Sequence changes at a minibinder interface with a DNA alkylation repair protein

The target is a DNA alkylation repair protein from Bacillota, possibly one domain of it: MKIHEVMTELELMGTEQTRKIYRNHGCKGPLFGVKIGDLKKLVKKIKKDHELGLELFKTGNYDAMYLAHYIVEPKKMTKALLDEWLFATTGYMINEYAVSNVAAESSVALPCIHDWIKAEGEDNGYKRAAAYSTYANYISVTPNEQLDMDEIRQLINHIKENIHDEENRVRYTMNNFVISVGAYIPTLSEEAIAIAEEIGKVNVYMGKTSCKVPVASESIMKIKDMGRLGKKRKKVIC
The starting binder is a 70-residue minibinder with four helices: MDESLEELLERLANIPPDDKEKAEKVLDKIMENFGFGRIDNELELYLEELRRKGRGAEEEQVKKLMGEVF

The predicted pose of the binder on its target:
Amino acid sequence: MKIHEVMTELELMGTEQTRKIYRNHGCKGPLFGVKIGDLKKLVKKIKKDHELGLELFKTGNYDAMYLAHYIVEPKKMTKALLDEWLFATTGYMINEYAVSNVAAESSVALPCIHDWIKAEGEDNGYKRAAAYSTYANYISVTPNEQLDMDEIRQLINHIKENIHDEENRVRYTMNNFVISVGAYIPTLSEEAIAIAEEIGKVNVYMGKTSCKVPVASESIMKIKDMGRLGKKRKKVIC
Amino acid sequence: MDESLEELLERLANIPPDDKEKAEKVLDKIMENFGFGRIDNELELYLEELRRKGRGAEEEQVKKLMGEVF
């Protein structure tokens, strides 16, 4: 399919109800309001088309940018291109999911994480939020023997000391990182639970939505009680 | 083809209330495919659709089952 055909299909699938939901979740740019399940109908037709994915992301349309992350080839993404995609974010679904998911499956996942996590100041909160989301995803699909356990342990201790002073979405993705560590790395699960208990409830403004912020210690304990500790994902982009 | 989160949530909505084994299998597949950080707005969209269609009992069940993990 060509870019113009895809944009026409996206417009036809858009609904006012979905646009309202996405705006309530903080989307600030142009959108048609296409449910992710309807985007996946286009993914079945297109499958993988890296160049079309790059064109779709460049439109700045929220639905097209999210579709792009399904159809690009993560192994062809460069650090520079992922930085460009990160900068272009118009809401958390873009930098914390679309960009993060592709980065986590790319050959430059760790370079992205290490660079984005160091970005300082309020204006760079979206980069730090993406870094923690990317690392949580990377952990979820990477064998534990390939993970830097010392770095991960240092990060959950950093989160313990700093999470309540962070920017809104960084608080959310930091909390999720603690959950991911406790859930996917059994040797760190007790340490992650203890840190999560010290963190307690993490206040995140979720917009005019019914969404809740999980209490990280409770989430890890639920996963442990189900016998699911260390159970890795097959892939990040779903 | 991989099931969407919406499709898995629909399976969860239609599970008999006392069938914990089926619920666990669907939750396991959600966790395997989507992890913990993705589901916020998709879950809200799905729950709002159930509410709009008068499927309140299914809405309550999905909330309860997803709350066991998320």
């Amino acid at each position: 399919m060509k870019i113009h055909e895809v944009m026409t299909e996206l417009e036809l699938m858009g609904t006012e109800q979905t646009r309202k939901i996405y705006r309530n979740h903080g989307c600030k740019g142009p959108l048609f309001g296409v449910k992710i399940g309807d985007l996946k109908k286009l993914v079945k037709k297109i499958k993988k088309d890296h160049e079309l994915g790059l064109e779709l992301f460049k439109t700045g349309n929220y639905d097209a940018m999210y579709l792009a992350h399904y159809i690009v080839e993560p192994k062809k993404m460069t650090k520079a291109l992922l930085d460009e995609w990160l900068f272009a974010t118009t809401g958390y679904m873009i930098n914390e999911y679309a960009v993060s998911n592709v980065a986590a499956e790319s050959s430059v996942a760790l370079p992205c994480i290490h660079d984005w996590i160091k970005a300082e100041g309020e204006d760079n909160g979206y980069k730090r939020a993406a870094a923690y989301s990317t690392y949580a995803n990377y952990i979820s699909v990477t064998p534990n023997e390939q993970l830097d356990m010392d770095e991960i342990r240092q990060l959950i201790n950093h989160i313990k000391e700093n999470i309540h002073d962070e920017e809104n979405r960084v608080r959310y993705t930091m909390n999720n990182f603690v959950i991911s560590v406790g859930a996917y790395i059994p040797t760190l699960s007790e340490e992650a639970i203890a840190i999560a208990e010290e963190i307690g409830k993490v206040n995140v403004y979720m917009g005019k939505t019914s969404c809740k912020v999980p209490v990280a210690s409770e989430s890890i304990m639920k996963i442990k009680d189900m016998g699911r500790l260390g159970k890795k994902r097959k892939k990040v982009i779903c | 083809m991989d099931e969407s989160l919406e499709e898995l949530l629909e399976r969860l909505a239609n599970i008999p209330p006392d069938d914990k084994e089926k619920a666990e299998k669907v939750l396991d597949k959600i966790m395997e495919n989507f992890g913990f950080g993705r589901i916020d707005n998709e879950l809200e969209l799905y729950l709002e659709e159930l509410r709009r269609k008068g499927r309140g009992a299914e809405e309550e069940q999905v909330k309860k089952l997803m709350g066991e993990v998320f």

Everything below, from the structures to the binding outcomes, is computed; none of it has been measured in an experiment.

The target site combines three kinds of surface. Tyr66, Tyr70, Tyr92, Tyr97 and Tyr172 form an aromatic region, Ile179, Ala183, Tyr184, Ile223 and Met226 offer a largely nonpolar one, and Lys35, Lys222, Arg228, Arg233 and Lys235 supply positive charge. Helix 3 of the binder provides most of the starting contacts. Its Phe36 meets the nonpolar region, Asn41 touches His25 and Met93, and Glu44 reaches His25 and Ser210. Helices 1 and 2 contribute acidic residues, and helix 4 adds Gly67 and Val69. Each step is compared with the parent, the best design so far.

Step 1. When E6Y/N41S/G67A/V69S is introduced, the complex with the target is predicted to be far weaker, and the parent is kept. In the parent, Glu6 forms a salt bridge with target Lys35, Asn41 touches His25 and Met93, the backbone of Gly67 hydrogen-bonds to Lys222, and Val69 rests on Met226. The model settles on no reliable placement for the variant, so its contacts cannot explain the result or divide the blame.

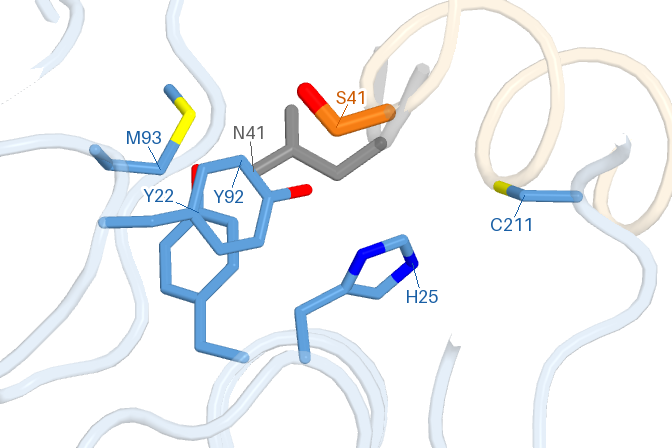
Close-up of N41S laid onto the earlier design's pose, with the old side chain gray, the new one orange and target residues including Tyr22, His25, Tyr92 and Met93 blue. Here and below, any dashes link polar atoms that lie close in one sampled model; the discussion ignores those that don't recur across predictions.

Step 2. The interface with the target after N41F, in helix 3, is predicted to be far more stable, and the substitution is carried forward. Asn41 touches only His25 and Met93, whereas Phe41 also reaches Ile36, Tyr66 and Tyr97. A large aromatic side chain probably suits this tyrosine-rich surface better than a small polar one.

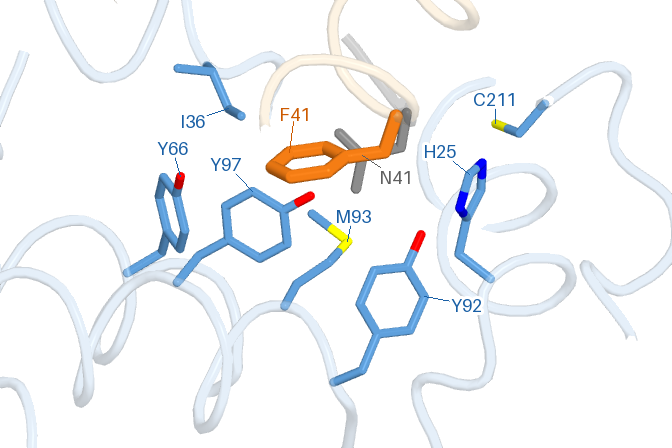
Close-up of N41F with target residues including His25, Ile36, Tyr66, Met93 and Tyr97.

Step 3. If G37V/R52N/V69Q is tested, it should come out far behind the parent, according to the prediction, and it is not adopted. In helix 3, Gly37 gives up a backbone hydrogen bond to target Tyr172, while Val37 rests on Ile179 and Ser180. Arg52 loses its hydrogen bond to Gln17 when it becomes Asn. In helix 4, Gln69 keeps no steady contact where Val69 met Met226. All three changes cost something, and their shares cannot be separated.

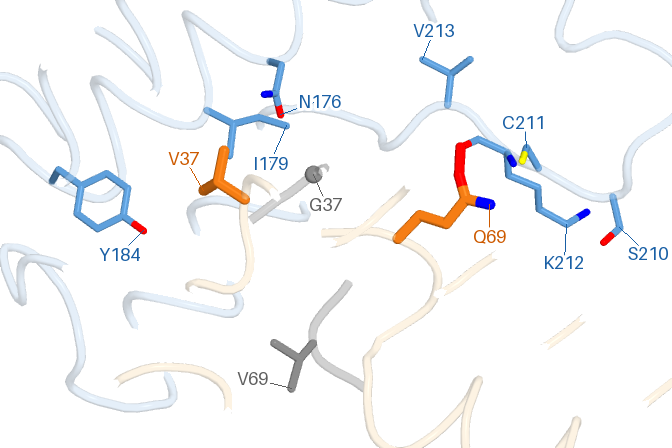
Close-up of G37V and V69Q with target residues including Asn176, Ile179, Tyr184 and Ser210.

Step 4. If we introduce G37I, what we expect to see is looser binding, so the parent stands. This substitution is made alone. Ile37 contacts target Ala136 and Asn137, but the backbone hydrogen bond from position 37 to Tyr172 disappears, as does that from Asn33 to Arg233. The bulkier side chain probably disturbs a close approach that glycine allows.

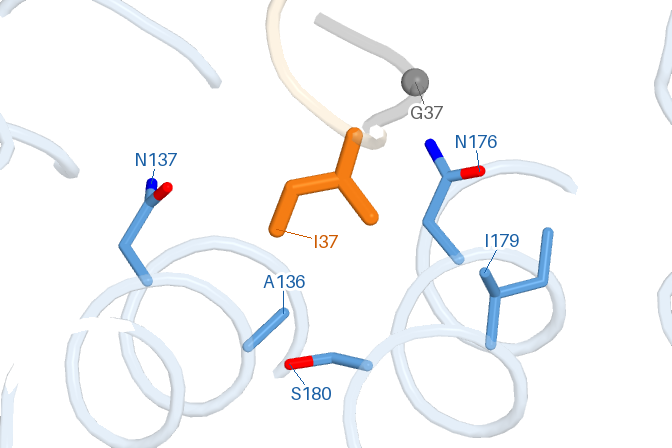
Close-up of G37I with target residues Ala136, Asn137, Asn176, Ile179 and Ser180.

Step 5. Following E44D/E49Q/V69I, this binder is predicted to bind the target more strongly, and all three substitutions are carried forward. In helix 3, Asp44 keeps the hydrogen bonds to His25 and the backbone of Ser210 and adds contact with Cys211, while Gln49 gives up the salt bridge with Lys35. In helix 4, Ile69 moves from Met226 to Lys222 and Ile223, and its backbone hydrogen-bonds to Ser219. The larger nonpolar Ile69 may help, but the gain belongs to the set.

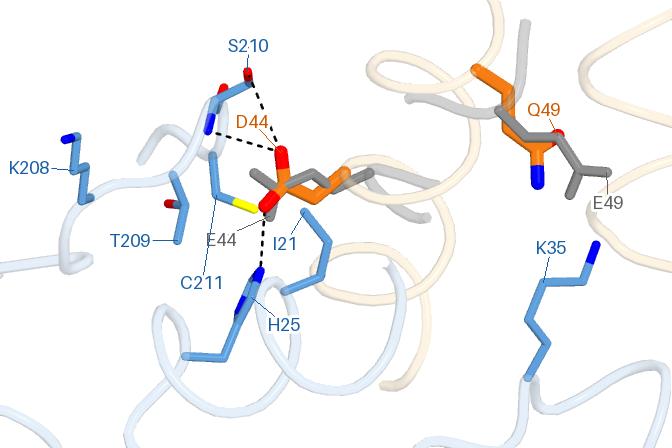
Close-up of E44D and E49Q with target residues including His25, Lys35, Thr209, Ser210 and Cys211.

Step 6. When F36P is introduced at the start of helix 3, the complex with the target is predicted to be far weaker, and the parent is kept. Phe36 lies against Ile179, Ala183, Tyr184 and Ile223. Pro36 loses Ala183, the pose shifts, and Glu24 in helix 2 loses its salt bridge with target Lys222. The smaller, non-aromatic side chain probably fills this nonpolar region less well.

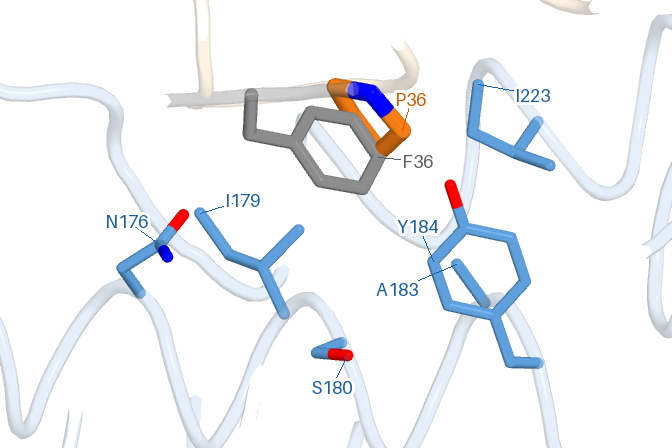
Close-up of F36P with target residues including Ile179, Ala183, Tyr184 and Ile223.

Step 7. The interface with the target after F34Y/R38F/F41L/D44I is predicted to be far less stable, and none of the four is adopted. Tyr34 keeps the contact with Cys238, and Phe38 moves from Tyr97 to Asn176. Leu41 retains much of the aromatic region but loses His25. Ile44 cannot replace the hydrogen bonds of Asp44 and instead meets Met206. The pose also shifts, so no single change can be held responsible.

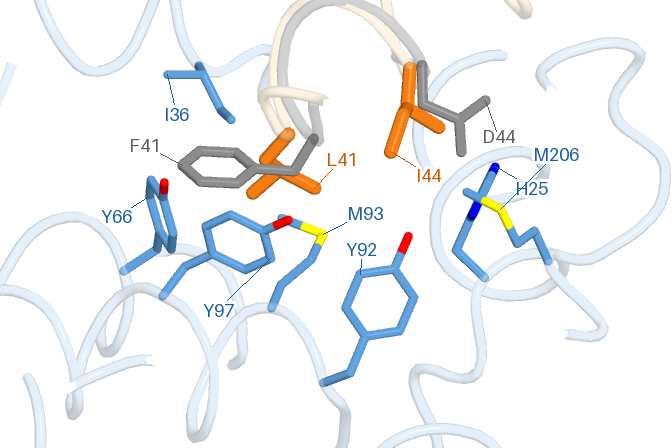
Close-up of F41L and D44I, with the old binder laid onto the new pose and target residues including His25, Tyr66, Met93, Tyr97 and Met206.

Step 8. If M31L is tested, it should come out level with the parent, according to the prediction, and the parent is retained. In helix 2, Met31 touches Ile223, Met226 and Arg228; Leu31 keeps the first and last of these. Both side chains are nonpolar and similar in size, which probably explains why little changes.

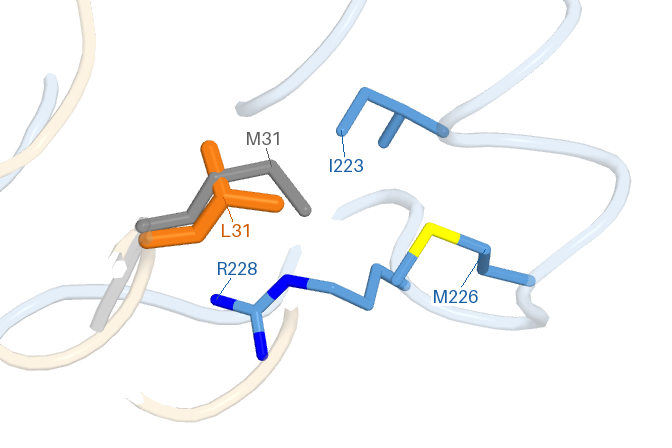
Close-up of M31L with target residues Ile223, Met226 and Arg228.

Step 9. If we introduce E24Y/D28Y/R51L, what we expect to see is looser binding, and the parent stands. In helix 2, Glu24 loses its salt bridge with Lys222, and Asp28 loses those with Arg228 and Lys231, although both tyrosines still touch the target. In helix 3, Leu51 drops the hydrogen bond of Arg51 to Ser210. Tyrosine cannot supply the negative charge that faces these basic residues, a likely part of the cost.

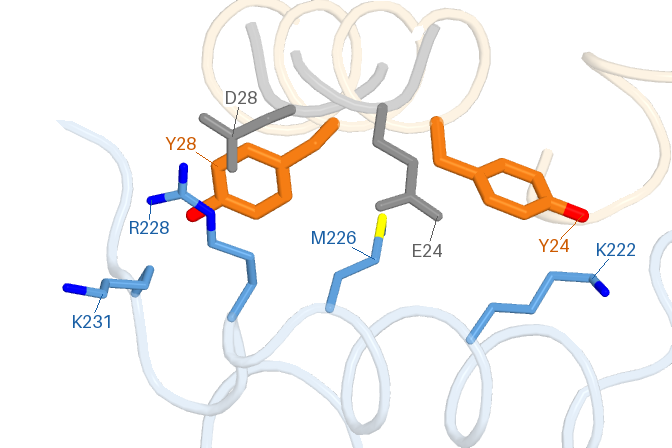
Close-up of D28Y and E24Y with target residues Lys222, Met226, Arg228 and Lys231.

Step 10. Following G35E/F41N/E42G, this binder is predicted to bind the target far more weakly, and the parent is kept. Gly35 lies in the loop before helix 3 and makes only slight contact. Phe41 spans His25, Ile36, Tyr66, Met93 and Tyr97, and Glu42 touches Ile36. The variant has no dependable modelled pose. Restoring the small polar Asn41 fits the loss, but the other two changes may contribute.

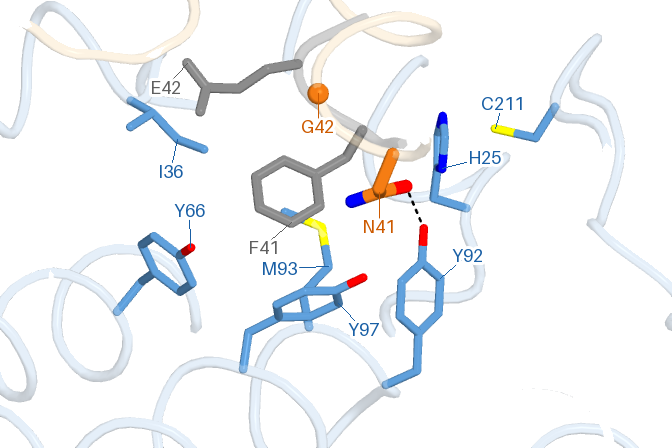
Close-up of F41N and E42G with target residues including His25, Ile36, Tyr66, Met93 and Tyr97.

Step 11. When E24K is introduced in helix 2, the complex with the target is predicted to be weaker, and the substitution is not adopted. Glu24 forms a salt bridge with target Lys222 and also touches Met226; Lys24 holds neither contact. Reversing the charge opposite a lysine probably causes repulsion. New contacts elsewhere, including a salt bridge from Asp2 to Lys235, do not make up for it.

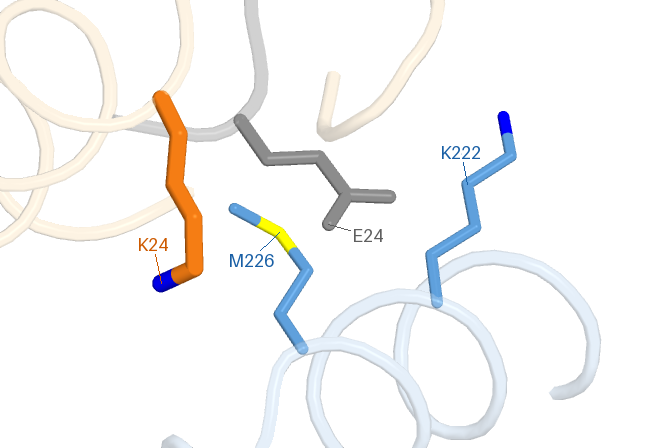
Close-up of E24K with target residues Lys222 and Met226.

Step 12. The interface with the target after E32W/N33Q/E42L/D44Q is predicted to be far less stable, and the parent is retained. In helix 2, Trp32 covers Arg228 and Lys231 but ends the salt bridge of Glu32 with Lys231, and position 33 loses its backbone hydrogen bond to Arg233. In helix 3, Leu42 meets Ile36 only lightly, and Gln44 loses His25. The pose shifts as well, and the lost polar contacts are a plausible but shared cause.

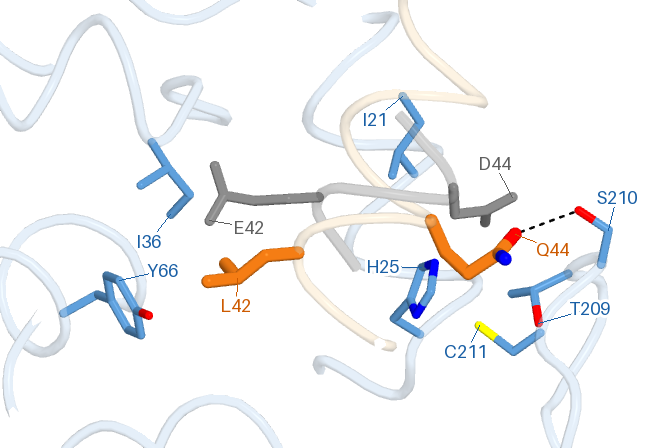
Close-up of D44Q and E42L with target residues including His25, Ile36, Tyr66, Ser210 and Cys211.

Step 13. If F36T/D40W/R52N is tested, it should come out far behind the parent, according to the prediction, and it is set aside. All three positions are in helix 3. Thr36 makes only light contact where Phe36 was well buried against the target. Trp40 keeps Cys211 but loses the hydrogen bond of Asp40 to Tyr172, and Asn52 has a weaker hold on Gln17. The loss of the aromatic ring at position 36 is a likely contributor, though not an isolated one.

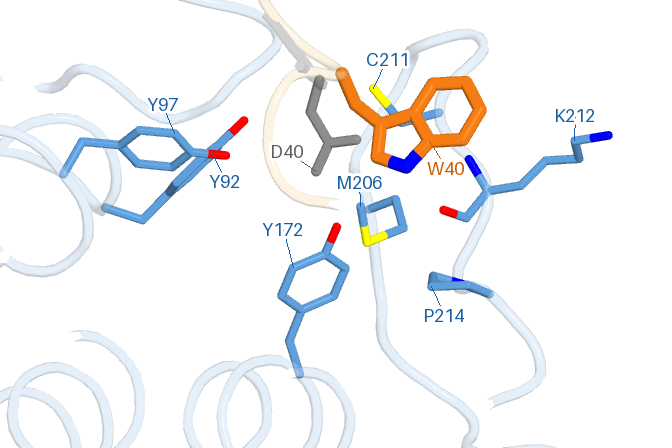
Close-up of D40W with target residues including Tyr172, Met206, Cys211, Lys212 and Pro214.

Step 14. If we introduce M31L/D40F/D44I/K53E, what we expect to see is tighter binding, and all four substitutions are carried forward. Leu31 keeps the contacts of Met31. In helix 3, Phe40 exchanges a hydrogen bond to Tyr172 for broad contact with Tyr172, Met206, Lys212, Val213 and Pro214. Ile44 gives up the polar contacts of Asp44 but stays against Thr209 and Cys211, and Glu53 gains a hydrogen bond to Gln17. The pose shifts and Glu24 leaves Lys222. The added nonpolar contact probably outweighs these losses, but the credit is shared.

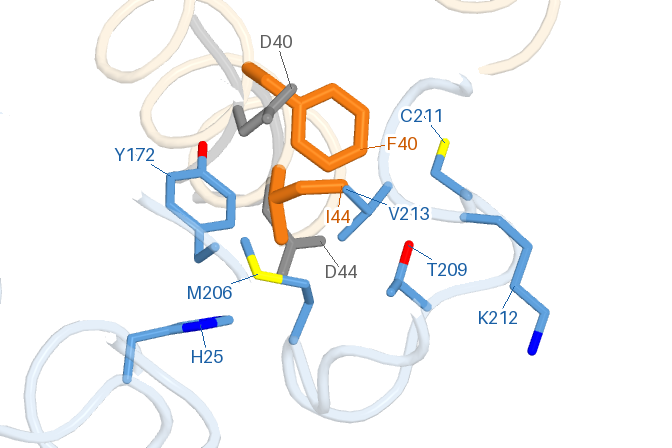
Close-up of D40F and D44I, with the old binder laid onto the new pose and target residues including Tyr172, Met206, Cys211, Lys212 and Val213.

Step 15. Following L31M/F36P/I44Q, this binder is predicted to bind the target more weakly, and the parent is kept. Met31 loses Met226, Gln44 loses Thr209, and Pro36 touches only Ile179 of the four residues that Phe36 covers. The loss of the large aromatic side chain is the likeliest cause, since F36P alone is also predicted to be harmful in an earlier parent.

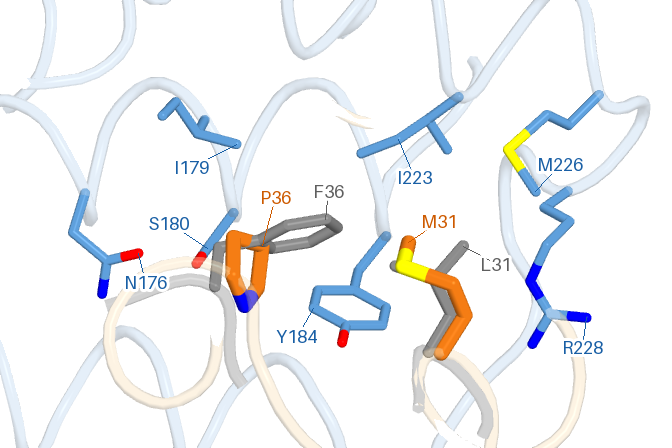
Close-up of F36P and L31M with target residues including Ile179, Tyr184, Ile223, Met226 and Arg228.

Step 16. When L47I is introduced in helix 3, the complex with the target is predicted to be no different, and the parent is retained. Leu47 and Ile47 both make only slight contact with Cys211. Two nonpolar side chains of equal size at the margin of the interface would be expected to behave alike.

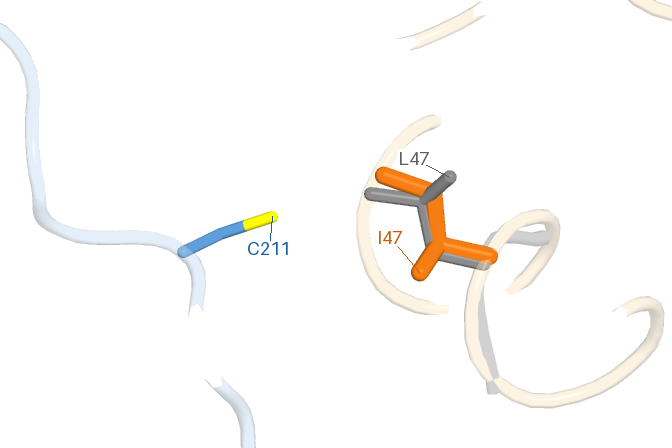
Close-up of L47I with target residue Cys211.

Step 17. The interface with the target after E6D/F40L/G67L is predicted to be far less stable, and none of the three is adopted. In helix 1, the shorter Asp6 loses the salt bridge with Lys35. In helix 3, Leu40 loses every steady contact that Phe40 makes, and in helix 4, Leu67 loses the backbone hydrogen bond to Lys222. The damage is spread widely, so it cannot be assigned to one position.

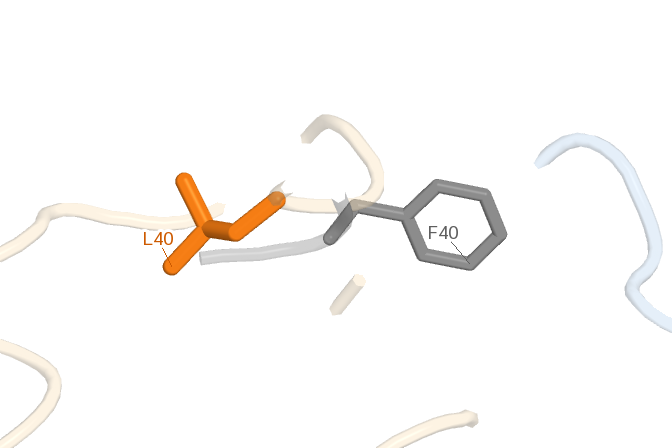
Close-up of F40L, with the old binder laid onto the new pose and no target residue close enough to be drawn.

Step 18. If N33S/F36E/E42K is tested, it should come out far behind the parent, according to the prediction, and the parent stands. Asn33 supplies a backbone hydrogen bond to Arg233, Phe36 covers the nonpolar region, and Glu42 touches Ile36. The model finds no trustworthy pose for the variant. A charged Glu36 probably suits that nonpolar region poorly, but the separate effects remain unknown.

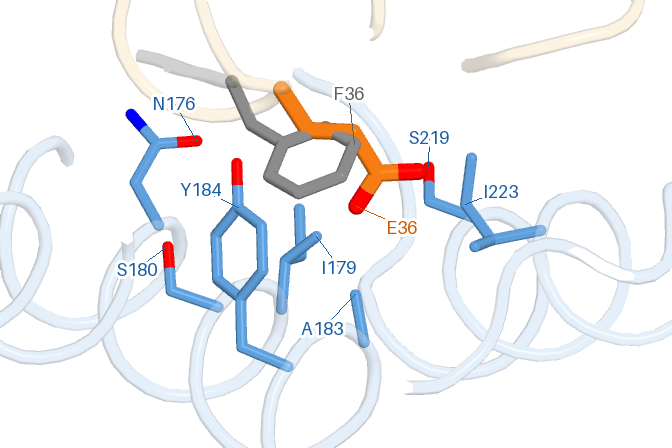
Close-up of F36E laid onto the earlier design's pose, with target residues including Ile179, Ala183, Tyr184 and Ile223.

The best design overall is therefore the one reached at step 14, which is predicted to bind far more strongly than the starting binder: MDESLEELLERLANIPPDDKEKAEKVLDKILENFGFGRIFFELILYLEQLRREGRGAEEEQVKKLMGEIF

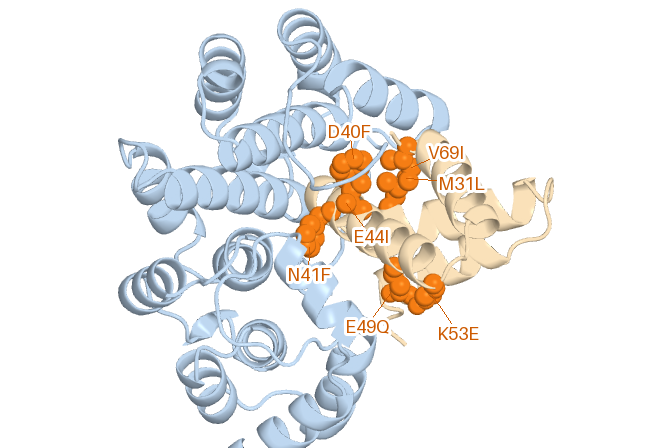
The whole final complex, with the target pale blue, the binder pale orange and the side chains that differ from the start shown as orange spheres.

Taken together, the predictions favor a binder whose third helix presents large nonpolar side chains to this target. Position 41 has the clearest case: Phe, introduced alone, brings a large predicted gain against Tyr92, Met93 and Tyr97. Phe is also favored at position 36, against Ile179, Ala183, Tyr184 and Ile223; Pro alone is predicted to be harmful, and Thr and Glu appear only in weaker combinations. At position 40, Phe gives broad contact around Tyr172 and Pro214, whereas Trp and Leu reach less of the target, though all three were tried only alongside other changes.

Position 37 favors glycine, since Ile alone weakens the predicted binding and Val does no better in combination. Position 31 accepts Met or Leu, and position 47 accepts Leu or Ile. Position 44 depends on its surroundings: Asp and Ile each occur in a favored set, yet Ile also occurs in an unfavorable one. Ile69 belongs to a favored set as well, while Ser and Gln there appear only in weaker ones.

Around the nonpolar center, acidic side chains suit the target's basic residues, as with Glu6 at Lys35 and Asp28 at Arg228. Lysine at position 24 is best avoided, although Glu24 itself no longer holds Lys222 in the final model. The backbone hydrogen bonds of Asn33 and Gly67 also seem worth preserving, but changes there were never tested alone. The main things to avoid are small or polar replacements at positions 36 and 41, and bulk at position 37.